User: An arginine on a target helix meets several parts of my 66-residue minibinder. The target is methylated-DNA--protein-cysteine methyltransferase from Prevotella.

Target: MAKKQRSKNPIYYCLISALESPFFVAERNNKICGCGWQNTDYFDDFANCVLVQRNARPLLAEACKQLDEYFAGNRTQFDLPLLLEGTDFQRKAWTTLCNIPYGETVSYGEEARRMGMPKAVRAVGGANHANPIAIIVPCHRVIAASGKLCGYGGGVERKVKLLALEKAHKPQ

Starting binder: SEEREEMEEIMRILGSDMPLTKKELKLLKKAGKEVSDEKLKKRIKKTVKDDEEIMRQHPETKEFYQ

Predicted starting complex, target first:
Amino acid sequence: MAKKQRSKNPIYYCLISALESPFFVAERNNKICGCGWQNTDYFDDFANCVLVQRNARPLLAEACKQLDEYFAGNRTQFDLPLLLEGTDFQRKAWTTLCNIPYGETVSYGEEARRMGMPKAVRAVGGANHANPIAIIVPCHRVIAASGKLCGYGGGVERKVKLLALEKAHKPQ
Amino acid sequence: SEEREEMEEIMRILGSDMPLTKKELKLLKKAGKEVSDEKLKKRIKKTVKDDEEIMRQHPETKEFYQ
């Protein structure tokens, strides 16, 4: 394929309210490629993409519905197609995050061990910070072994609220 | 004192599970040579060694370490 190719397919995003703040949800190629709070680094790669209403595209409408249910405490798992674009290391870390059950937490060291790279504790922290799909890829479920707050893209206060929400609604 | 503040910064860095900045890495390398507490010295050297090994094995992670 040496011929000139067209630009990548556009990214469409919409806005909802999550924890009383604007929260974006983005798709490309009929897969969710990003979400997070608009006033955070999550939005940096999406600010110049195509803003639409949440009902304008079927996948965004479904993703927003599932996120509304999650924040209401009525959803413990997401069923959405995801586009996880990143390095092999990042994708392995993000895939490992997706296996952390609702209402549970692990340490960065445990995430590193689960992905087969027990020495990669801080690099895993870096990959988690680069997570493009907040909530759905649950980087908020990873905490420091020391109990000190490590960075969460949505901020420490939101991380506390997410963990409390999940603990309060964890299935028996 | 400056020594107390530097030790507090070293302990903060060691307690964080986030990638070390270039400035933090330099501070830990200096501390690994100068700290007299042998257990702390080993912990500092291991932290630096592990991070550098991962960066060698997975060069794409270097961007996390600004």
């Amino acid at each position: 394929m040496a011929k000139k190719q067209r630009s990548k397919n556009p990214i469409y995003y919409c806005l909802i309210s999550a924890l009383e703040s604007p929260f974006f949800v983005a798709e490309r190629n009929n897969k969710i490629c990003g979400c997070g709070w608009q006033n955070t680094d999550y939005f940096d790669d999406f600010a110049n993409c195509v803003l639409v209403q949440r009902n304008a595209r079927p996948l965004l409408a479904e993703a927003c519905k599932q996120l509304d249910e999650y924040f209401a405490g009525n959803r413990t798992q997401f069923d959405l197609p995801l586009l996880l674009e990143g390095t092999d290391f990042q994708r392995k870390a993000w895939t490992t995050l997706c296996n952390i059950p609702y209402g549970e937490t692990v340490s960065y060291g445990e995430e590193a061990r689960r992905m087969g790279m027990p020495k990669a504790v801080r690099a895993v922290g870096g990959a988690n910070h680069a997570n493009p799909i907040a909530i759905i890829v649950p980087c908020h479920r990873v905490i420091a072994a020391s109990g000190k707050l490590c960075g969460y893209g949505g901020g420490v206060e939101r991380k506390v609220k997410l963990l409390a929400l999940e603990k309060a609604h964890k299935p028996q | 004192s400056e020594e107390r503040e530097e030790m507090e910064e070293i302990m903060r860095i060691l307690g964080s599970d986030m990638p070390l900045t270039k400035k933090e890495l330099k501070l830990l390398k200096k501390a690994g040579k100068e700290v007299s507490d042998e257990k702390l010295k080993k912990r500092i050297k291991k932290t630096v060694k592990d991070d550098e090994e991962i960066m060698r094995q997975h060069p794409e992670t270097k961007e996390f370490y600004q």

What surrounds that arginine?

Advisor: The target's Arg122 meets binder helix 1, the following loop and helix 3. That loop also reaches the target's Tyr108, while helix 4 lies against its Phe89. All structures and binding effects here are computed predictions, not experimental findings.

User: Does the binder mutation Asp17Pro improve recognition of the target?

Advisor: Yes, predicted recognition improves greatly. This loop position keeps the target's Tyr108 and Ala144 and trades Val121 for Cys150, though binder Met18 and Thr47 lose contacts. Proline may help by stiffening the loop and removing a charge from a largely nonpolar patch. This becomes the working design.

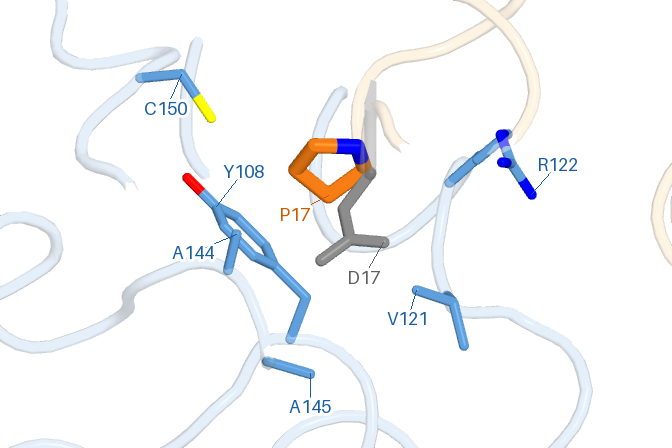
Asp17Pro near Tyr108, Ala144 and Cys150, with the old side chain gray, the new one orange and target residues blue. Throughout, dashed lines are the polar contacts of just the one model drawn; the text counts only contacts that most of the models share.

User: How does Leu20Trp/Thr61Leu/Phe64Ser affect the thermodynamic favourability of binding?

Advisor: Predicted favourability drops sharply, and no reliable pose emerges. Serine removes a ring that lies against the target's Phe89 and Ala123, while tryptophan and leucine may crowd the interface. Their effects cannot be separated.

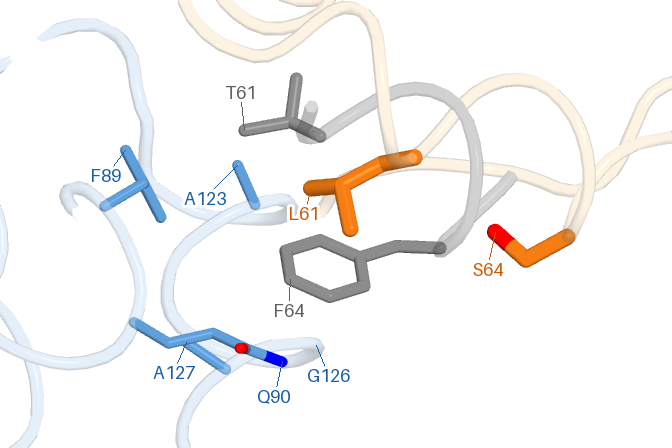
Phe64Ser and Thr61Leu, overlaid on the earlier pose, near target Phe89 and Ala123.

User: Is Leu14Gly/Pro17Glu/Tyr65Trp bad news for binding?

Advisor: Yes, the prediction is far worse, with the binder's placement uncertain. In the working design, Leu14's backbone hydrogen-bonds to target Arg122, and Tyr65 to target Ala123's backbone. Glycine may loosen helix 1, tryptophan lacks tyrosine's hydroxyl, and glutamate returns charge to position 17.

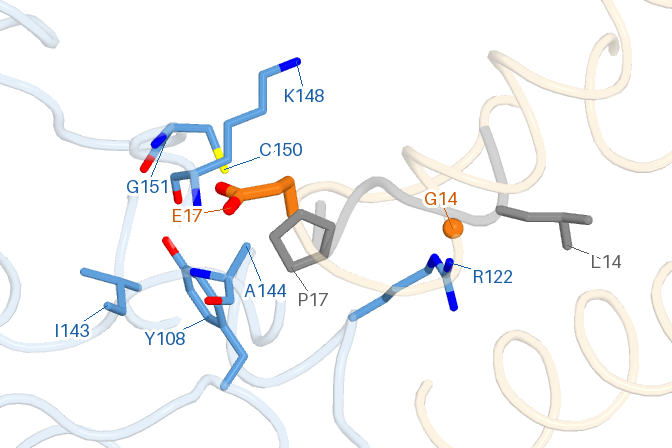
Pro17Glu and Leu14Gly, overlaid on the earlier pose, near target Tyr108, Arg122 and Cys150.

User: Does Ile54Val/Gln57Glu/Glu63Lys improve recognition?

Advisor: Yes, modelled recognition improves, and all three mutations carry forward. Valine in helix 3 touches the target's Lys119 and Ala120 as isoleucine does, position 57 has no lasting contact, and Lys63 only grazes the target. These contacts do not explain the gain.

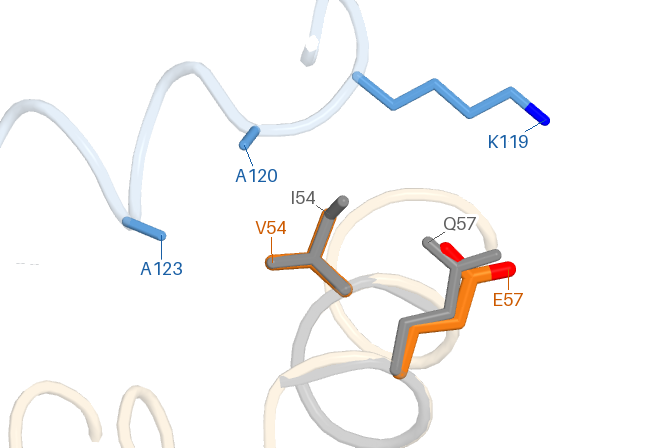
Ile54Val and Gln57Glu with target Lys119, Ala120 and Ala123.

User: What does Ser36Pro/Lys41Arg/Phe64Tyr do to the favourability of binding?

Advisor: It is about the same in the prediction, so the working design stays. Positions 36 and 41 do not engage the target. Tyr64 gains a hydrogen bond to target Gln90 but loses contact with Phe89, possibly an even trade.

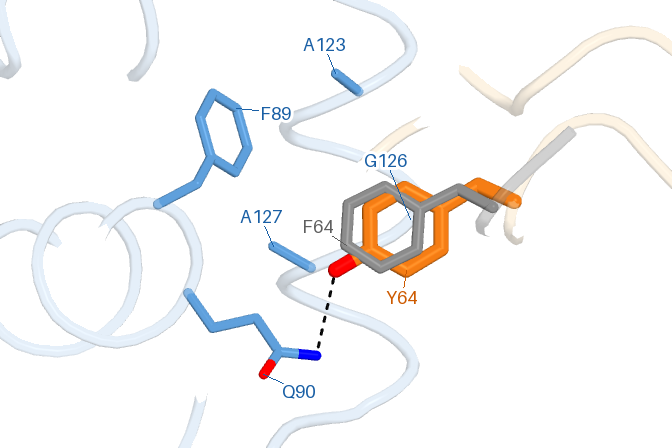
Phe64Tyr beside target Phe89, Gln90 and Ala123.

User: Is Leu20Pro/Lys49Arg/Glu60Asp bad news?

Advisor: No, it is predicted to be good news, and all three join the working design. Asp60 in helix 4 hydrogen-bonds to target Phe89's backbone, where glutamate simply rests against that residue. Pro20 stays against target Arg122, and binder Asp51 now forms a salt bridge with that arginine, while Leu14 loses its bond to it. Arg49 makes no stable contact. The new polar interactions may explain the gain, but no mutation earns individual credit.

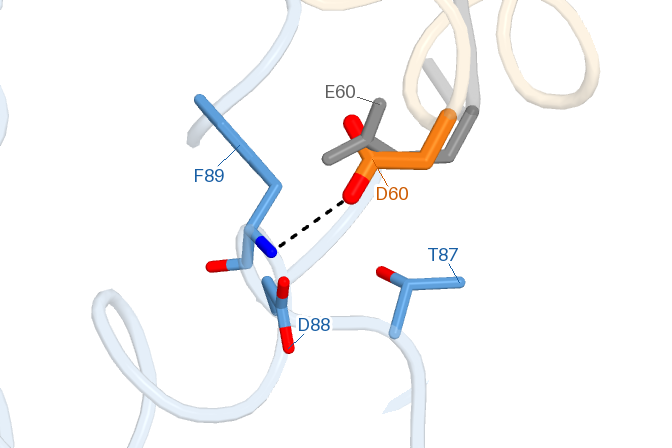
Glu60Asp beside target Thr87, Asp88 and Phe89.

User: Does Asp51Phe give better recognition?

Advisor: No, predicted recognition worsens greatly. Helix 3 loses its salt bridge to target Arg122, and phenylalanine finds no steady partner. Binder Pro20 also leaves that arginine, although Leu14 regains its bond. This single mutation suggests that the charge pairing matters.

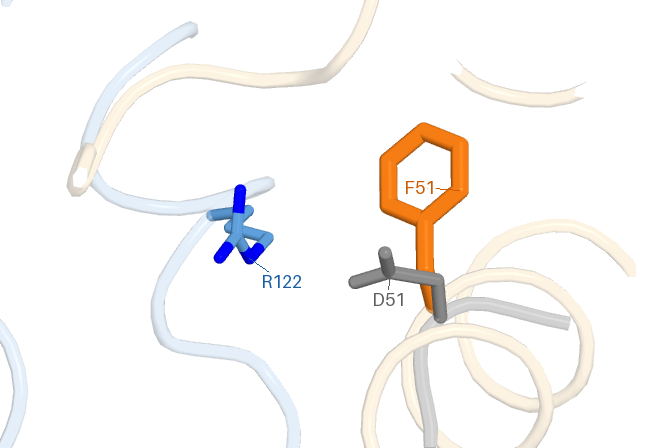
Asp51Phe with target Arg122.

User: How does favourability respond to Pro17Gln/Glu53Val/Asp60His?

Advisor: It goes down in the prediction, and the binder sits differently. Gln17 hydrogen-bonds to the target's Tyr108, Gly125 and Cys139. However, position 53 exchanges its salt bridge with target Lys119 for contacts at Leu149 and Val156, and His60 loses hold of target Thr87 and Phe89. The new bonds apparently fail to compensate.

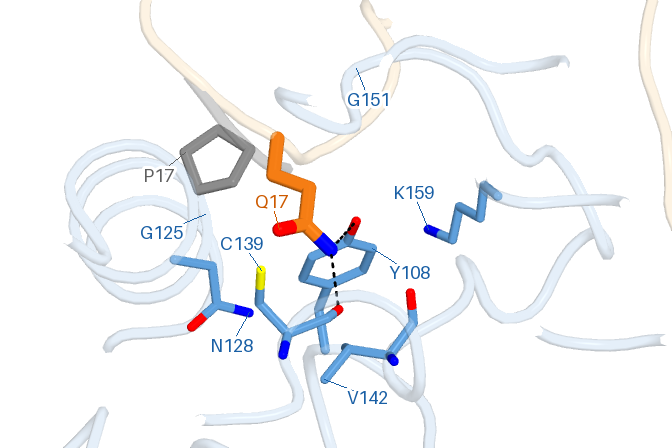
Pro17Gln, with the old binder overlaid on the new pose, near target Tyr108, Gly125 and Cys139.

User: Does Ile13Val/Val54Glu/Phe64Met spell trouble for binding?

Advisor: Yes, predicted binding is far worse, with no dependable pose. Glutamate puts charge where valine meets the target's Lys119 and Ala120, methionine removes helix 4's aromatic contact, and valine may weaken helix 1. Any of these could contribute.

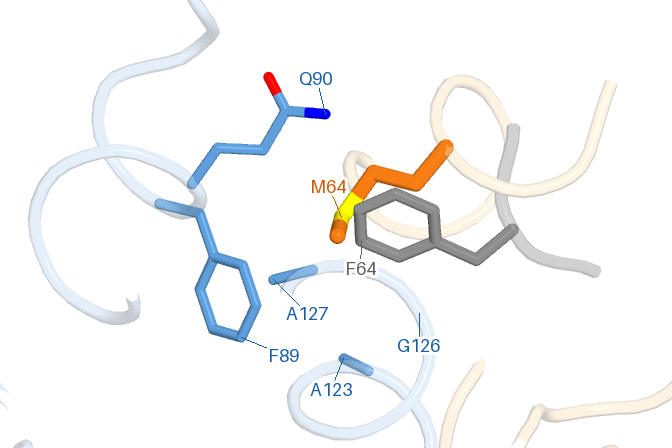
Phe64Met with target Phe89, Gln90 and Ala123.

User: Is the target better recognised with Met18Ile/Asp50Lys/Lys63Asp?

Advisor: No, computed recognition is much poorer. Met18 in the loop lies against target Gly125 and His129, whereas branched isoleucine only brushes the surface. Lys50 loses aspartate's contact with target Lys119, perhaps through repulsion, and Asp63 loses an already marginal contact.

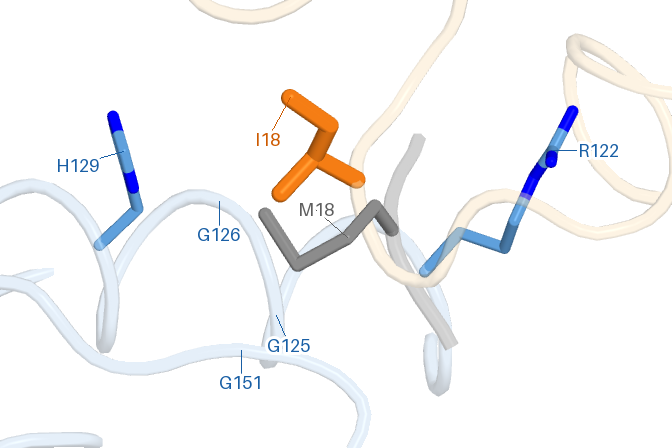
Met18Ile near target Arg122, Gly125 and His129.

User: How does Glu6Leu affect favourability?

Advisor: Predicted favourability is essentially unaffected. Neither side chain at this helix 1 position holds a target contact, and the mutation is not kept.

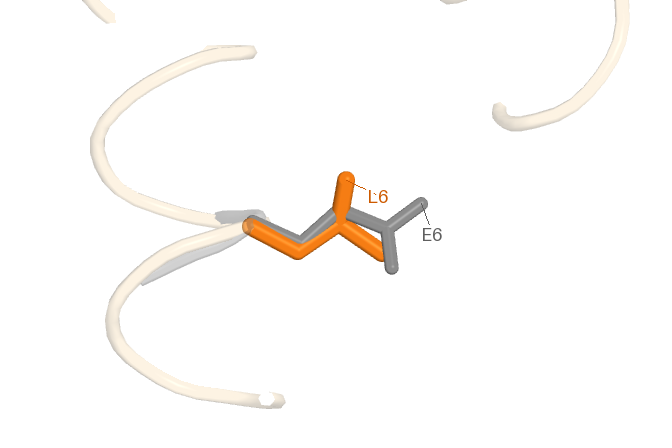
Glu6Leu, with no target residue close enough to draw.

User: Is Asp51Val/Asp60Glu/Phe64Asp bad news for the binder?

Advisor: Yes, very bad news for modelled binding. Val51 cannot form the salt bridge to target Arg122, and Glu60 touches target Phe89 without the backbone hydrogen bond. Asp64 only skims the target's Gly126 and Ala127, on a patch that probably suits a ring better than a charge.

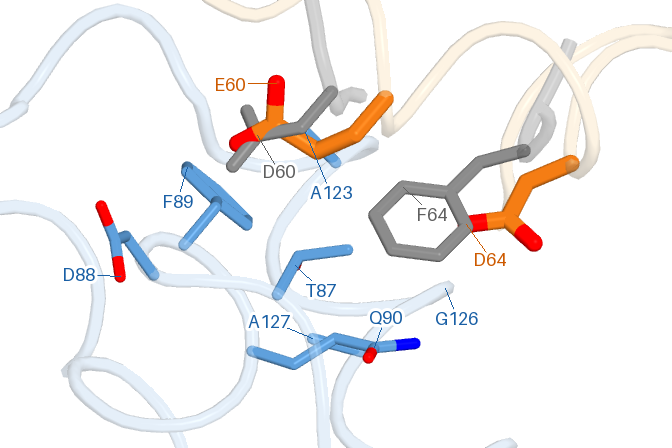
Phe64Asp and Asp60Glu near target Thr87, Phe89, Gly126 and Ala127.

User: Does Phe64Tyr alone improve recognition?

Advisor: No, predicted recognition is about the same, and Phe64 stays. Tyrosine keeps the ring against the target's Phe89, Ala123, Gly126 and Ala127 and hydrogen-bonds to Gln90. That bond may only repay the cost of taking the hydroxyl out of water.

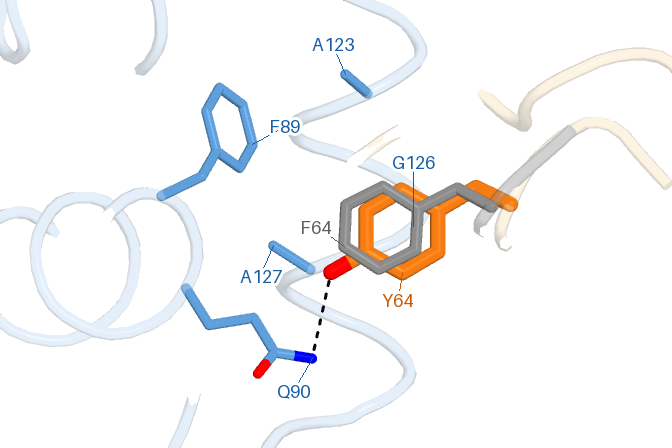
Phe64Tyr among target Phe89, Gln90, Ala123, Gly126 and Ala127.

User: What happens to favourability with Pro17Leu?

Advisor: It falls steeply in the prediction. Leucine keeps the target's Tyr108 and Cys150 and adds Ala144, so the contacts do not explain the loss. Proline's advantage probably lies in its compact shape or backbone constraint, beyond being nonpolar.

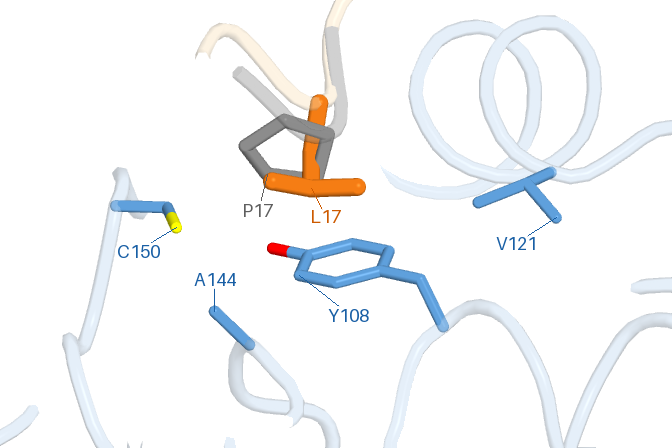
Pro17Leu near target Tyr108, Val121, Ala144 and Cys150.

User: Is Ser16Tyr/Asp50Tyr/Thr61Ile bad for binding?

Advisor: Yes, binding is expected to be far worse. Tyr16 retains the loop's backbone bond to target Arg122, and Tyr50 still touches target Lys119, though without a complementary charge. Ile61 keeps target Phe89 but loses Ala123. Lost charge or altered fit could be responsible.

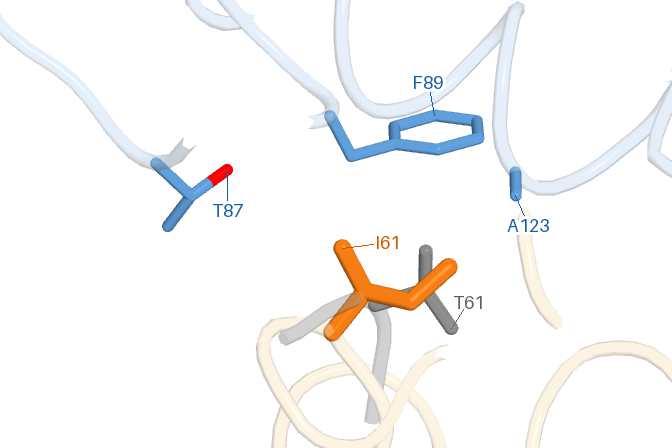
Thr61Ile beside target Thr87, Phe89 and Ala123.

User: Does Asp50Gln/Thr61Ser/Lys63His confer better recognition?

Advisor: No, modelled recognition worsens. Gln50 scarcely reaches target Lys119, Ser61 loses target Ala123, and position 63 remains peripheral. Binder Asp60 also comes close to the target's Asp88, which may repel it.

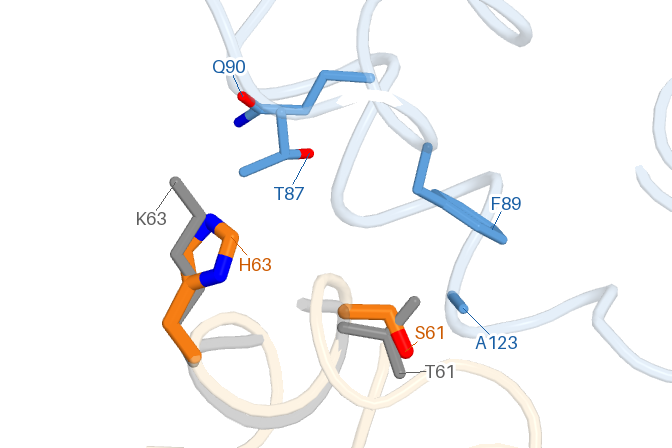
Thr61Ser and Lys63His near target Thr87, Phe89, Gln90 and Ala123.

User: How is favourability affected by Ile13Leu?

Advisor: Computed favourability hardly changes, and Ile13 stays. This helix 1 position bonds to target Arg122 through its backbone, which leucine does too.

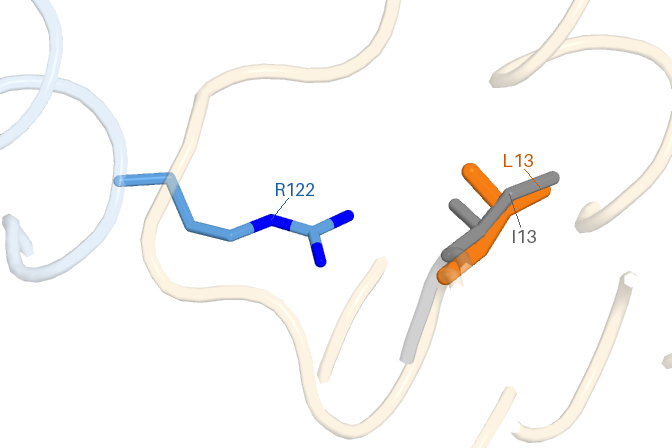
Ile13Leu beside target Arg122.

User: Which design comes out best overall?

Advisor: The working design carrying Asp17Pro/Leu20Pro/Lys49Arg/Ile54Val/Gln57Glu/Glu60Asp/Glu63Lys. It is predicted to bind far better than the start, with a confidently modelled interface.

Final binder: SEEREEMEEIMRILGSPMPPTKKELKLLKKAGKEVSDEKLKKRIKKTVRDDEEVMREHPDTKKFYQ

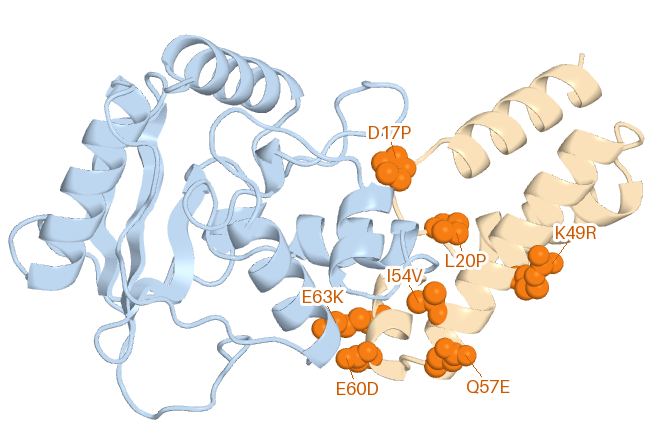
The final complex, with the target pale blue, the binder pale orange and side chains that differ from the start as orange spheres.

User: What does this target want from a binder?

Advisor: The predictions most clearly favour proline at binder position 17, against target Tyr108 and Cys150, and aspartate at 51, paired with target Arg122. Single mutations support both. That arginine also bonds to the binder's backbone at 13 and 16 and rests against its Pro19 and Pro20.

At binder position 64 they favour an aromatic ring, either phenylalanine or tyrosine, although the evidence against other residues comes from combined mutations. With the same caution, they favour Met18 against target Gly125 and His129, Asp60 bonding to target Phe89's backbone, and Thr61 reaching target Ala123. Around target Lys119, they favour acidic residues at 50 and 53 and a nonpolar one at 54.

The predictions argue against replacing Pro17, even with nonpolar leucine, removing the acids that face the target's positive charges, or losing the ring at 64. Extra contacts alone do not ensure better predicted binding.